# Design review of an antibody Fv against a PIN family toxin

The starting design was an antibody Fv modelled against a putative PIN family toxin from a toxin-antitoxin system of the Terrabacteria group.

Target sequence: MRVVPDTNVLVSAIVFRGPPGQLVELAAEGYLVLVLSPPPIDELREVLRRKFGFSDAAAYHAETLLRRISVVVEPQREVAIIREDPEDNRVLEAALAGDADIIVSGDRHLLGLGKFGAVPVMSPRELLDKIVPDT

Starting design: VH: EVQLVESGGGLVQPGGSLRLSCAASGFILSFYNMHWVRQAPGKGLEWVGLILQLKDETIYDPKFQDRATISADNSKNTAYLQMNSLRAEDTAVYYCARYGHLSIKYWGQGTLVTVSS VL: DIQMTQSPSSLSASVGDRVTITCRASRDIYNELNWYQQKPGKAPKVLIYYASLLIEGVPSRFSGSGSGTDYTLTISSLQPEDFATYYCLQIYSDPYTFGQGTKVEIK

Here is the predicted structure of the unmutated complex.
């Protein structure tokens, strides 16, 4: 199951525990596949340093761990479906490039889209509530 | 490997009902977007609807809304299409399919439903 | 509902020919269009997604192009195994709608 998170999900996973952190743990254990593209990863480092006071070394370490457990893709097609916040289209571009099954976000424009094609947009909490223990 | 096997087709009288089954293997059914598509003999493809359990959603083409029900039994890893008030024009091969790669990607072999007196 | 108008309904071609099939949507579908191939007695097989992206394992002689309401499937050099019926599908808006199909026959 291939999952594309937005930057805020990645930030929350690293800075706070909770549902975003649990999704990253599931990916590290091989129960799902995180799909990332460079722009959210670059933004992640900047947010960790600027807003959460991470040292350069700590932010680099966090990025390195995420890259290690993820599939990094290079979007080759532009998507321009979301007009209210054009940066949210970068998440859709990653979903397209990475053959996403699910997009995970807390962003109201992405959640308000509901689906990209038939790829659902879900919050971290919503997805975790649907993922049952290994059966 | 992803596999889908439809069953439950056959001869049905006009006004009757039937339930088609789609047995899935190689993936957890409840994590994926499942579709039903039909094709009348010698005709084109027609989308019937979908179930998306991750969102608790079931969506139908309006022409089937009042007489079709798509459901799933996760303990059997099986999806269902219930059709009621069948007519001759409902004669078709019915496919179940799983979504992937922004497409309806993985298809079963189909099951034939014939509606005839 | 979005209507998909596919043309031609059928065509005859020889091995090696360049074949072009078009789909027109009744409104913008933002490249959320698939192309399918179907052979008699078989389930459809997706060839192209997001208007132009090739499904893994599909031969490179298949290509998709277009945007907005107008989309095209091209087979650059028709092979014997390409004689089939082709369908477009829009997945932008519920209900999902197929074009009526294009039958590609040997000349």
């Amino acid at each position: 199951m291939r999952v594309v998170p937005d930057t805020n999900v990645l930030v929350s996973a690293i800075v706070f525990r909770g549902p975003p952190g649990q999704l990253v743990e599931l990916a590290a254990e091989g129960y799902l596949v995180l799909v990332l593209s460079p722009p959210p990863i670059d933004e992640l480092r900047e947010v960790l340093r600027r807003k959460f006071g991470f040292s350069d070394a700590a932010a680099y370490h966090a990025e390195t761990l995420l890259r290690r457990i993820s599939v990094v893709v290079e979007p080759q097609r532009e998507v321009a479906i979301i007009r209210e916040d054009p940066e949210d289209n970068r998440v859709l571009e990653a979903a397209l490039a990475g053959d996403a099954d699910i997009i995970v976000s807390g962003d109201r424009h992405l959640l308000g889209l509901g689906k990209f094609g038939a790829v659902p947009v879900m919050s971290p909490r919503e997805l975790l509530d649907k993922i049952v223990p290994d059966t | 490997e992803v596999q889908l096997v439809e069953s439950g087709g056959g001869l049905v009288q006009p006004g009757g009902s039937l339930r088609l089954s789609c047995a899935a293997s190689g993936f957890i059914l409840s994590f994926y977007n499942m579709h039903w598509v039909r094709q009348a003999p010698g005709k084109g493809l027609e989308w019937v609807g979908l179930i998306l359990q991750l969102k608790d959603e079931t969506i139908y083409d309006p022409k089937f809304q009042d007489r079709a029900t798509i459901s799933a039994d996760n303990s059997k890893n099986t999806a269902y299409l219930q059709m009621n008030s069948l007519r001759a024009e409902d004669t078709a091969v019915y496919y179940c399919a799983r979504y992937g790669h922004l497409s309806i990607k993985y298809w079963g072999q189909g099951t034939l439903v014939t509606v005839s007196s | 509902d979005i209507q998909m108008t596919q043309s031609p309904s059928s065509l005859s071609a020889s091995v090696g020919d360049r074949v072009t099939i078009t789909c027109r949507a009744s409104r913008d579908i933002y490249n959320e269009l698939n192309w399918y191939q179907q052979k008699p007695g078989k389930a459809p097989k997706v060839l192209i997604y997001y208007a132009s992206l090739l499904i893994e394992g599909v031969p490179s002689r298949f290509s998709g192009s277009g945007s907005g309401t107008d989309y095209t499937l091209t087979i650059s050099s028709l092979q014997p195994e390409d004689f089939a019926t082709y369908y477009c599908l829009q997945i932008y808006s519920d209900p999902y709608t197929f074009g009526q199909g294009t039958k590609v026959e040997i000349k």

Numbering runs sequentially along each chain. All structures and outcomes here were computed, and none was measured.

Both chains met over the target loop from Lys115 to Ala118, with heavy Asn33 and Tyr99 and light Glu32 and Tyr96 hydrogen bonding to its backbone. On one side, heavy Leu54 lay against target Ile102, Met122 and Lys130. On the other, light Tyr50 covered target Arg77, Leu96 and Phe116. Heavy His101, in CDR-H3, reached target Asp99.

## Heavy Gly100Lys

Heavy Gly100, which had no stable contact with the target, became lysine. The design was a better predicted binder than the start and became the template for further changes. Lys100 formed salt bridges with target Asp99 and Asp101, and heavy His101 gained a backbone hydrogen bond to Asp99. Pairing a positive charge with this acidic patch probably outweighed the loss of a bond between light Tyr50 and target Arg77.

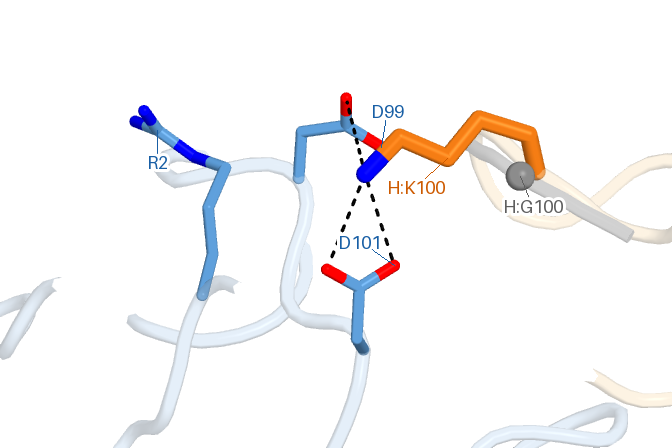
Heavy Gly100Lys, with the old residue in gray, the new one in orange, and target Arg2, Asp99 and Asp101 in blue. Here and below, any dashes link polar atoms that lie close in one sampled model; the discussion ignores those that don't recur across predictions.

## Light Tyr50Phe and Ser52Tyr

In CDR-L2, phenylalanine replaced Tyr50, which touched target Arg77, Leu96 and Phe116, and tyrosine replaced Ser52, which hydrogen bonded to Arg77. Computed binding went down, and the template stayed. Phe50 kept only Leu96, while Tyr52 rested against Arg77 without the hydrogen bond. Either loss could have been responsible.

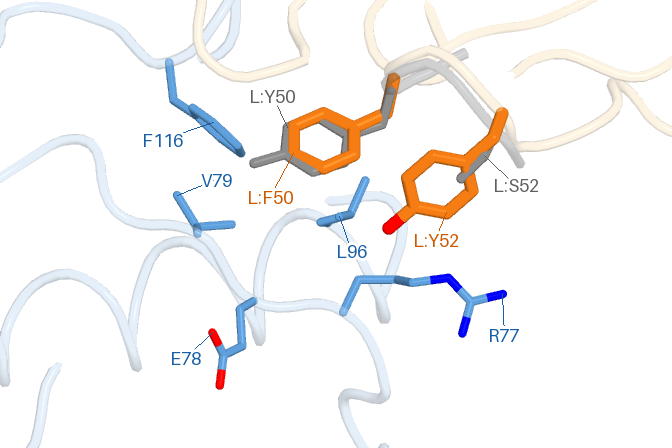
Light Tyr50Phe and Ser52Tyr beside target Arg77, Leu96 and Phe116.

## Heavy Leu52Met and light Tyr50Ala

Heavy Leu52, resting on target Pro120, became methionine, and light Tyr50, over target Arg77, Leu96 and Phe116, became alanine. This design came out far behind in the prediction and was dropped. It could not be placed reliably on the target. Removal of the broad tyrosine ring was a plausible cause, though this design did not separate the changes.

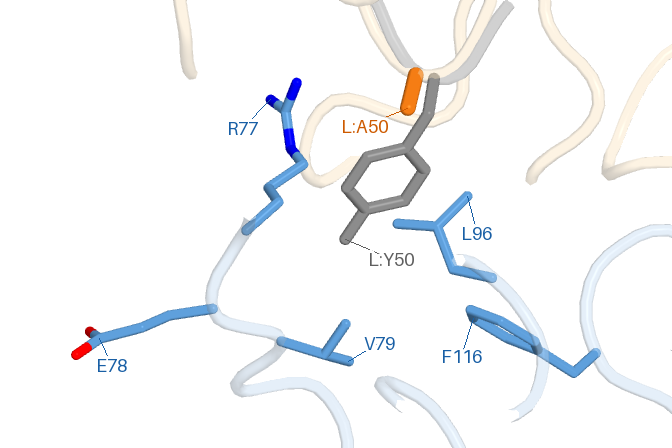
Light Tyr50Ala with target Arg77, Val79, Leu96 and Phe116.

## Heavy Asp56Ser and His101Asp, light Tyr50Trp

Serine replaced heavy Asp56, the salt bridge partner of target Lys130. Aspartate replaced heavy His101, which bonded to target Asp99, and tryptophan replaced light Tyr50 on the target's Leu96 patch. The result was a far poorer predicted binder, with an uncertain pose, and none of the changes was kept. Aspartate may have repelled target Asp99, but the other changes also altered established contacts.

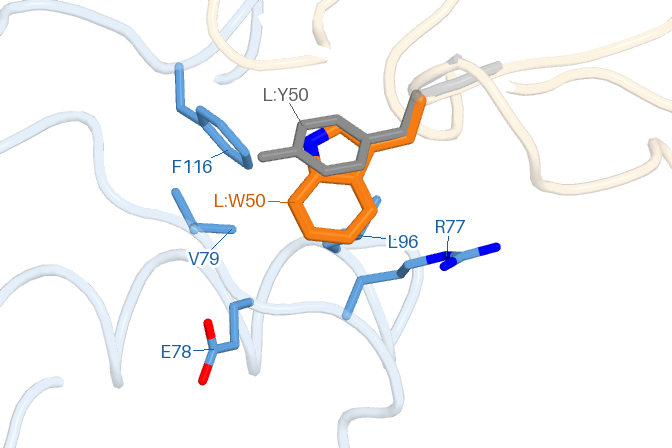
Light Tyr50Trp, laid onto the template's pose, near target Arg77, Leu96 and Phe116.

## Heavy Ile28Gln and Leu54Arg

Heavy Ile28, with no lasting target contact, became glutamine, and heavy Leu54, against target Ile102 and Met122, became arginine. Computed binding fell sharply, so the template stood. No dependable pose emerged. A charged arginine would probably fit badly on a hydrophobic surface bordered by target Lys130, although Gln28 could have contributed.

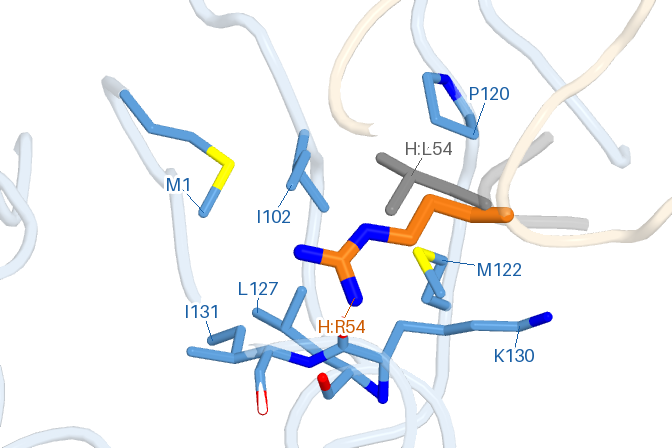
Heavy Leu54Arg, overlaid on the template's pose, among target Ile102, Met122, Leu127 and Lys130.

## Light Glu32Asn

Light Glu32 touched target Ile81 and Phe116 and hydrogen bonded to the backbone of Gly117. Changing it to asparagine was expected to reduce affinity, and glutamate was retained. Asn32 only grazed those residues, which suggested that the shorter side chain lacked the reach to hold the loop.

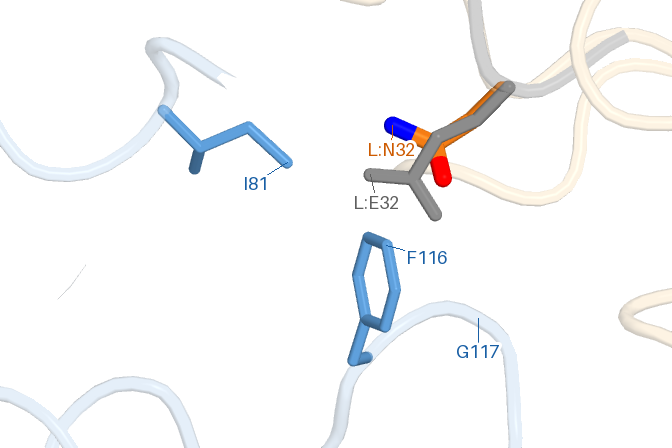
Light Glu32Asn facing target Ile81, Phe116 and Gly117.

## Heavy Gln53Trp

Tryptophan replaced heavy Gln53, which made only marginal contact with target Lys130 in the template. The design came out behind in the prediction and was set aside. Trp53 engaged Lys130 no more closely, and neighboring heavy Leu52 lost its contact with target Pro120. The bulky ring may have disturbed CDR-H2 while adding no packing of its own.

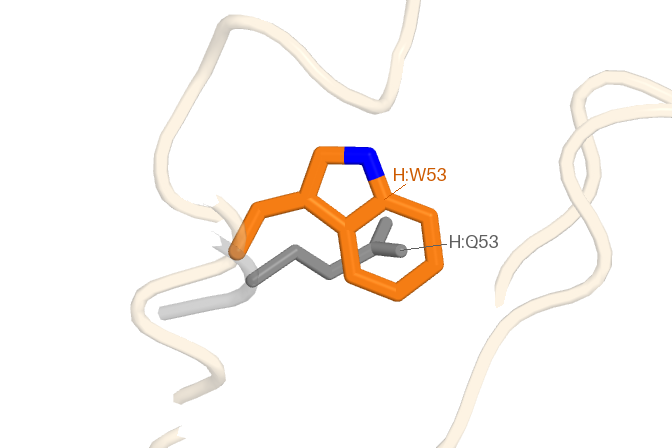
Heavy Gln53Trp, with no target residue near enough to be drawn.

## Heavy Asn33Asp

Heavy Asn33, which lay against target Ala118 and hydrogen bonded to its backbone, became aspartate. The change was expected to reduce affinity greatly and was discarded. The modelled pose was too uncertain to read. Aspartate has nearly the shape of asparagine, so the likely problem was a negative charge, or the loss of a hydrogen bond donor, next to the target backbone.

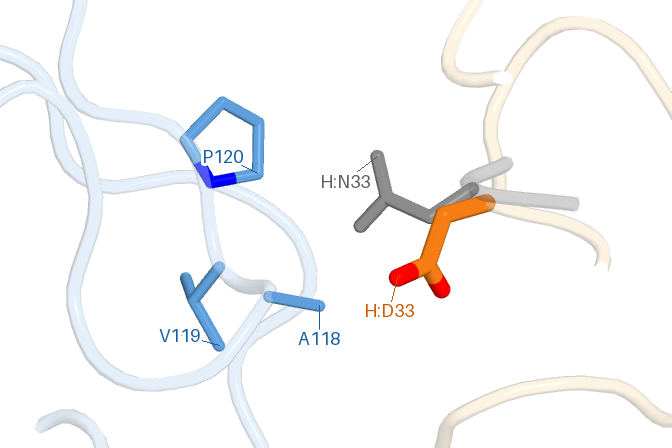
Heavy Asn33Asp next to target Ala118, Val119 and Pro120.

## Heavy Asn33Thr and Leu52Met

Threonine replaced heavy Asn33 at target Ala118, and methionine replaced heavy Leu52 at target Pro120. Computed binding went up, and both changes entered the template. Thr33, neutral and able to donate a hydrogen bond, preserved the link to the Ala118 backbone. Met52 spread across target Lys115, Ala118 and Pro120, and light Tyr50 regained its bond to target Arg77. The wider packing may have helped, but neither change was tested alone.

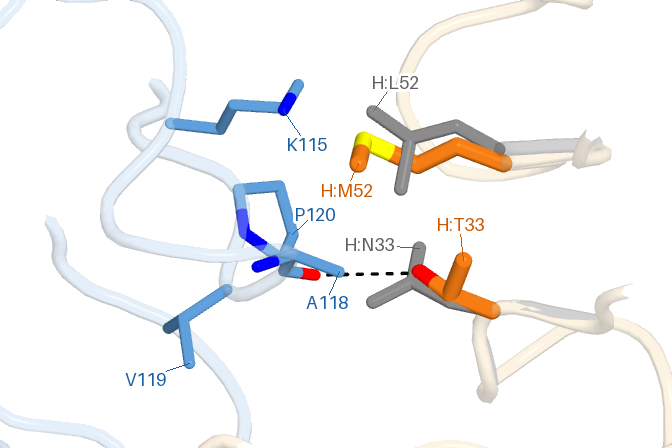
Heavy Leu52Met and Asn33Thr against target Lys115, Ala118 and Pro120.

## Heavy Leu54Ala and Asp56Ser

Heavy Leu54, touching target Ile102, Met122 and Lys130, became alanine, and heavy Asp56, salt bridged to Lys130, became serine. This was a much poorer predicted binder and was not carried forward. Ala54 scarcely reached the target, and Ser56 held Lys130 by a hydrogen bond only. Heavy Phe31 and light Tyr50 also lost contacts, suggesting that reduced packing and charge pairing here loosened the wider interface.

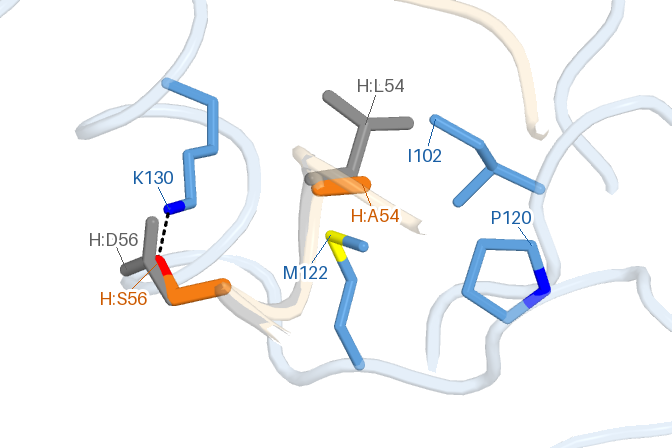
Heavy Leu54Ala and Asp56Ser with target Ile102, Pro120, Met122 and Lys130.

## Heavy Ile59Leu and light Tyr96Phe

Leucine replaced heavy Ile59, which brushed target Lys115. Phenylalanine replaced light Tyr96, which hydrogen bonded to target Lys115 and the backbone of Gly117 and Ala118. Computed binding was essentially unchanged, and the template was left as it was. Leu59 remained peripheral, while Phe96 gave up the hydrogen bonds and sat against Ala118. Nonpolar contact may have made up for the missing hydroxyl.

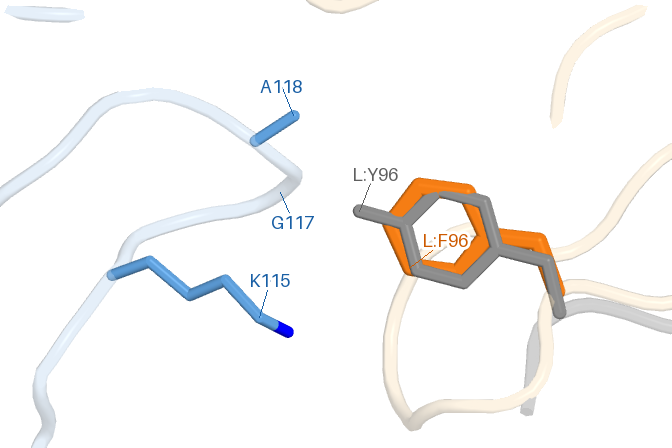
Light Tyr96Phe near target Lys115, Gly117 and Ala118.

## Light Tyr30Ala

Light Tyr30, which touched target Ile81 and hydrogen bonded to Arg83, was shortened to alanine. The design came out about level in the prediction, and the template kept its tyrosine. Ala30 retained only faint contact with Ile81, so the ring's interactions apparently contributed little.

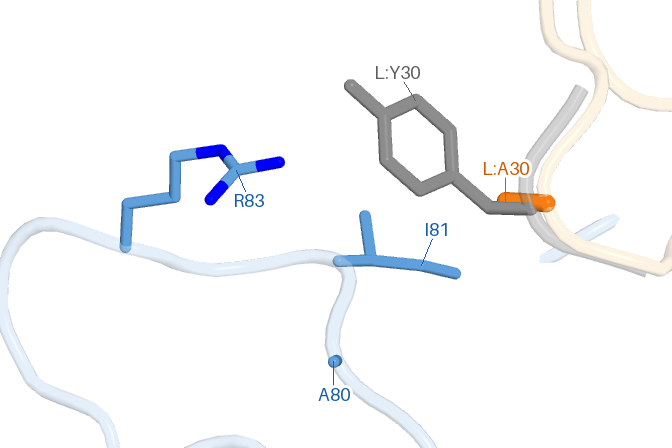
Light Tyr30Ala beside target Ala80, Ile81 and Arg83.

## Light Tyr50Arg

Arginine replaced light Tyr50, which by then covered target Arg77, Val79, Leu96 and Phe116 and bonded to Arg77 through its own backbone. Computed binding dropped steeply, and the change was rejected. Arg50 kept only Leu96, and light Glu32 lost its bond to target Gly117. Arginine probably matched this largely nonpolar patch poorly and may also have been repelled by Arg77.

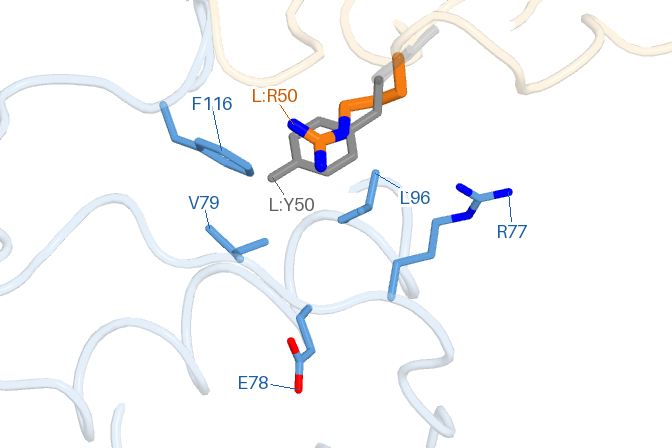
Light Tyr50Arg facing target Arg77, Val79, Leu96 and Phe116.

## Heavy His35Gln and light Tyr96Trp

Heavy His35, just within reach of target Ala118, became glutamine. Light Tyr96, hydrogen bonded to target Lys115, Gly117 and Ala118, became tryptophan. The pair was expected to enhance affinity and joined the template. Gln35 still made little contact, while Trp96 lay against Gly117 and Ala118 without hydrogen bonds. These contacts did not reveal which change helped, or why.

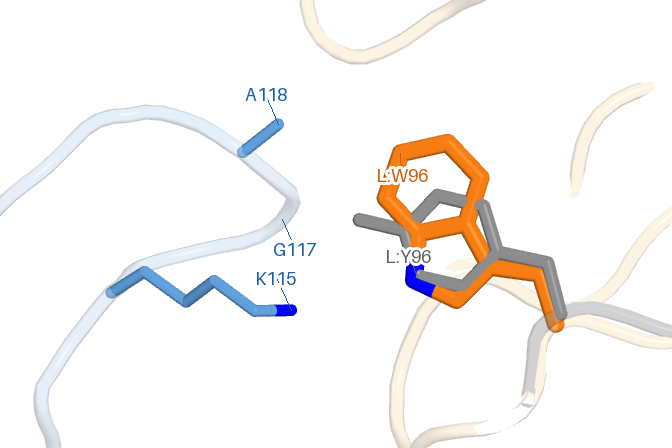
Light Tyr96Trp with target Lys115, Gly117 and Ala118.

## Light Trp96Phe

The new light Trp96, against target Gly117 and Ala118, was changed to phenylalanine. This design came out ahead in the prediction and became the template. Phe96 touched only Ala118, which heavy Met52 no longer contacted. Heavy Tyr32 gained contact with target Asp101, and heavy Lys55 bonded to the backbone of target Gly114. The smaller ring may have let the Fv settle differently. Phe96 had earlier been part of a neutral result, but alongside heavy His35 and Leu59, so its value may have depended on its surroundings.

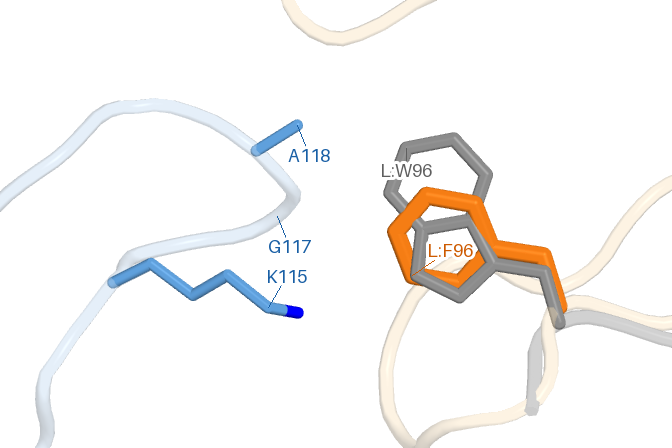
Light Trp96Phe next to target Lys115, Gly117 and Ala118.

## Heavy Phe31Trp and Leu54Ile, light Ile91Glu

Tryptophan replaced heavy Phe31 on target Met1 and Ile131, isoleucine replaced heavy Leu54 on target Ile102, Met122 and Lys130, and glutamate replaced light Ile91 on target Gly117. The combination was a better predicted binder and was carried forward. Trp31 kept the same partners, Ile54 added target Pro120 and Leu127, and Glu91 largely let go of Gly117. Light Tyr50 also picked up target Val79 and Phe116. A closer fit at heavy 54 was a plausible explanation, though no change was isolated.

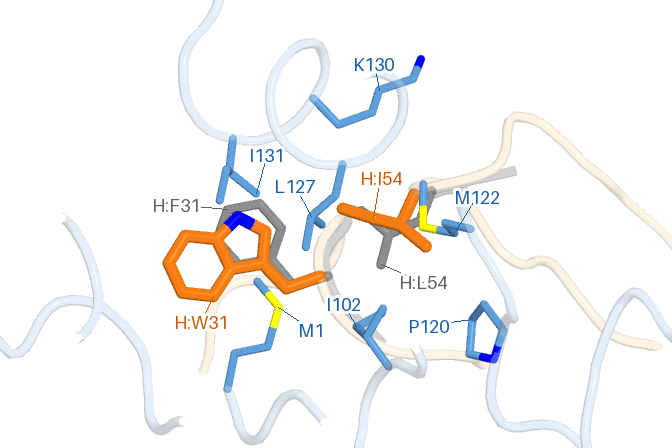
Heavy Leu54Ile and Phe31Trp among target Met1, Ile102, Met122, Leu127 and Ile131.

## Heavy Tyr99Trp

Heavy Tyr99, which lay along target Gly117, Ala118 and Val119 and hydrogen bonded to the Ala118 backbone, became tryptophan. The design fell far behind in the prediction, and tyrosine stayed. Trp99 lost both the hydrogen bond and Val119, and light Tyr50 lost target Val79. This site probably depended on the tyrosine's shape and hydroxyl.

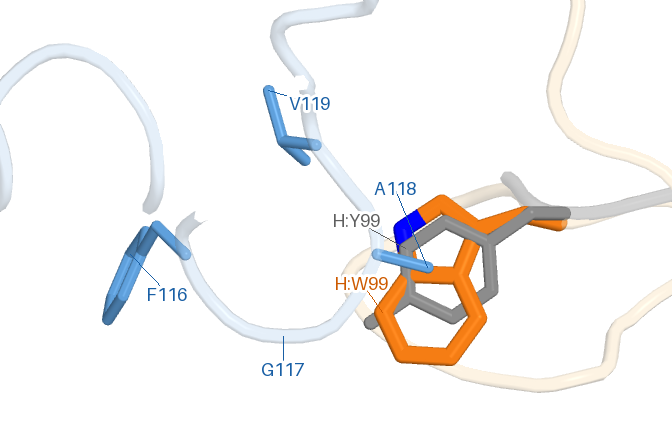
Heavy Tyr99Trp along target Phe116, Gly117, Ala118 and Val119.

## The final design and what the target wants

The best design carried heavy Phe31Trp, Asn33Thr, His35Gln, Leu52Met, Leu54Ile and Gly100Lys, with light Ile91Glu and Tyr96Phe. It was a far better predicted binder than the start, and its interface was modelled with confidence.

Final design: VH: EVQLVESGGGLVQPGGSLRLSCAASGFILSWYTMQWVRQAPGKGLEWVGLIMQIKDETIYDPKFQDRATISADNSKNTAYLQMNSLRAEDTAVYYCARYKHLSIKYWGQGTLVTVSS VL: DIQMTQSPSSLSASVGDRVTITCRASRDIYNELNWYQQKPGKAPKVLIYYASLLIEGVPSRFSGSGSGTDYTLTISSLQPEDFATYYCLQEYSDPFTFGQGTKVEIK

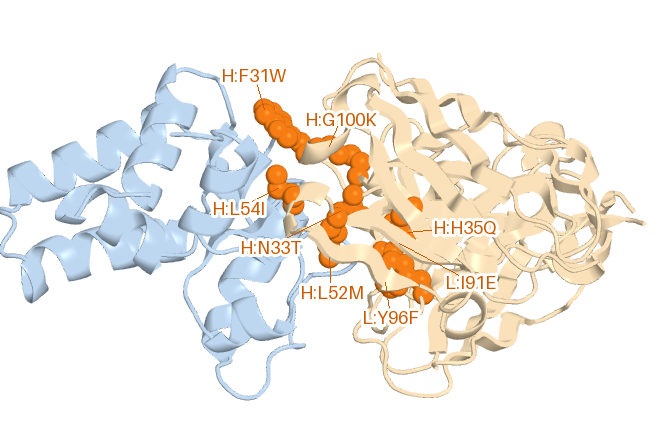
The final complex, with the target in pale blue, the binder in pale orange and the side chains that differ from the start as orange spheres.

The predictions favored a precise hold on the backbone of target Gly117 and Ala118, through tyrosine at heavy 99, a small neutral hydrogen bond donor at heavy 33 and glutamate at light 32. Light 96 did well as phenylalanine, without hydrogen bonds. The acidic patch at target Asp99 and Asp101 favored lysine at heavy 100, beside His101.

On the flanks, the predictions favored tyrosine at light 50, over target Arg77, Leu96 and Phe116, and a branched hydrophobic residue at heavy 54, against target Ile102 and Met122. The best design also had methionine at heavy 52 and kept the salt bridge from heavy Asp56 to target Lys130, though the evidence at heavy 52, 54 and 56 came only from combined changes.

Single changes argued against aspartate at heavy 33, tryptophan at heavy 53 or 99, asparagine at light 32 and arginine at light 50. Combined changes cautioned against a tiny or charged residue at heavy 54 and an acid at heavy 101. Light Tyr30 could be trimmed with little computed effect, whereas every design that replaced light Tyr50 was a poorer predicted binder.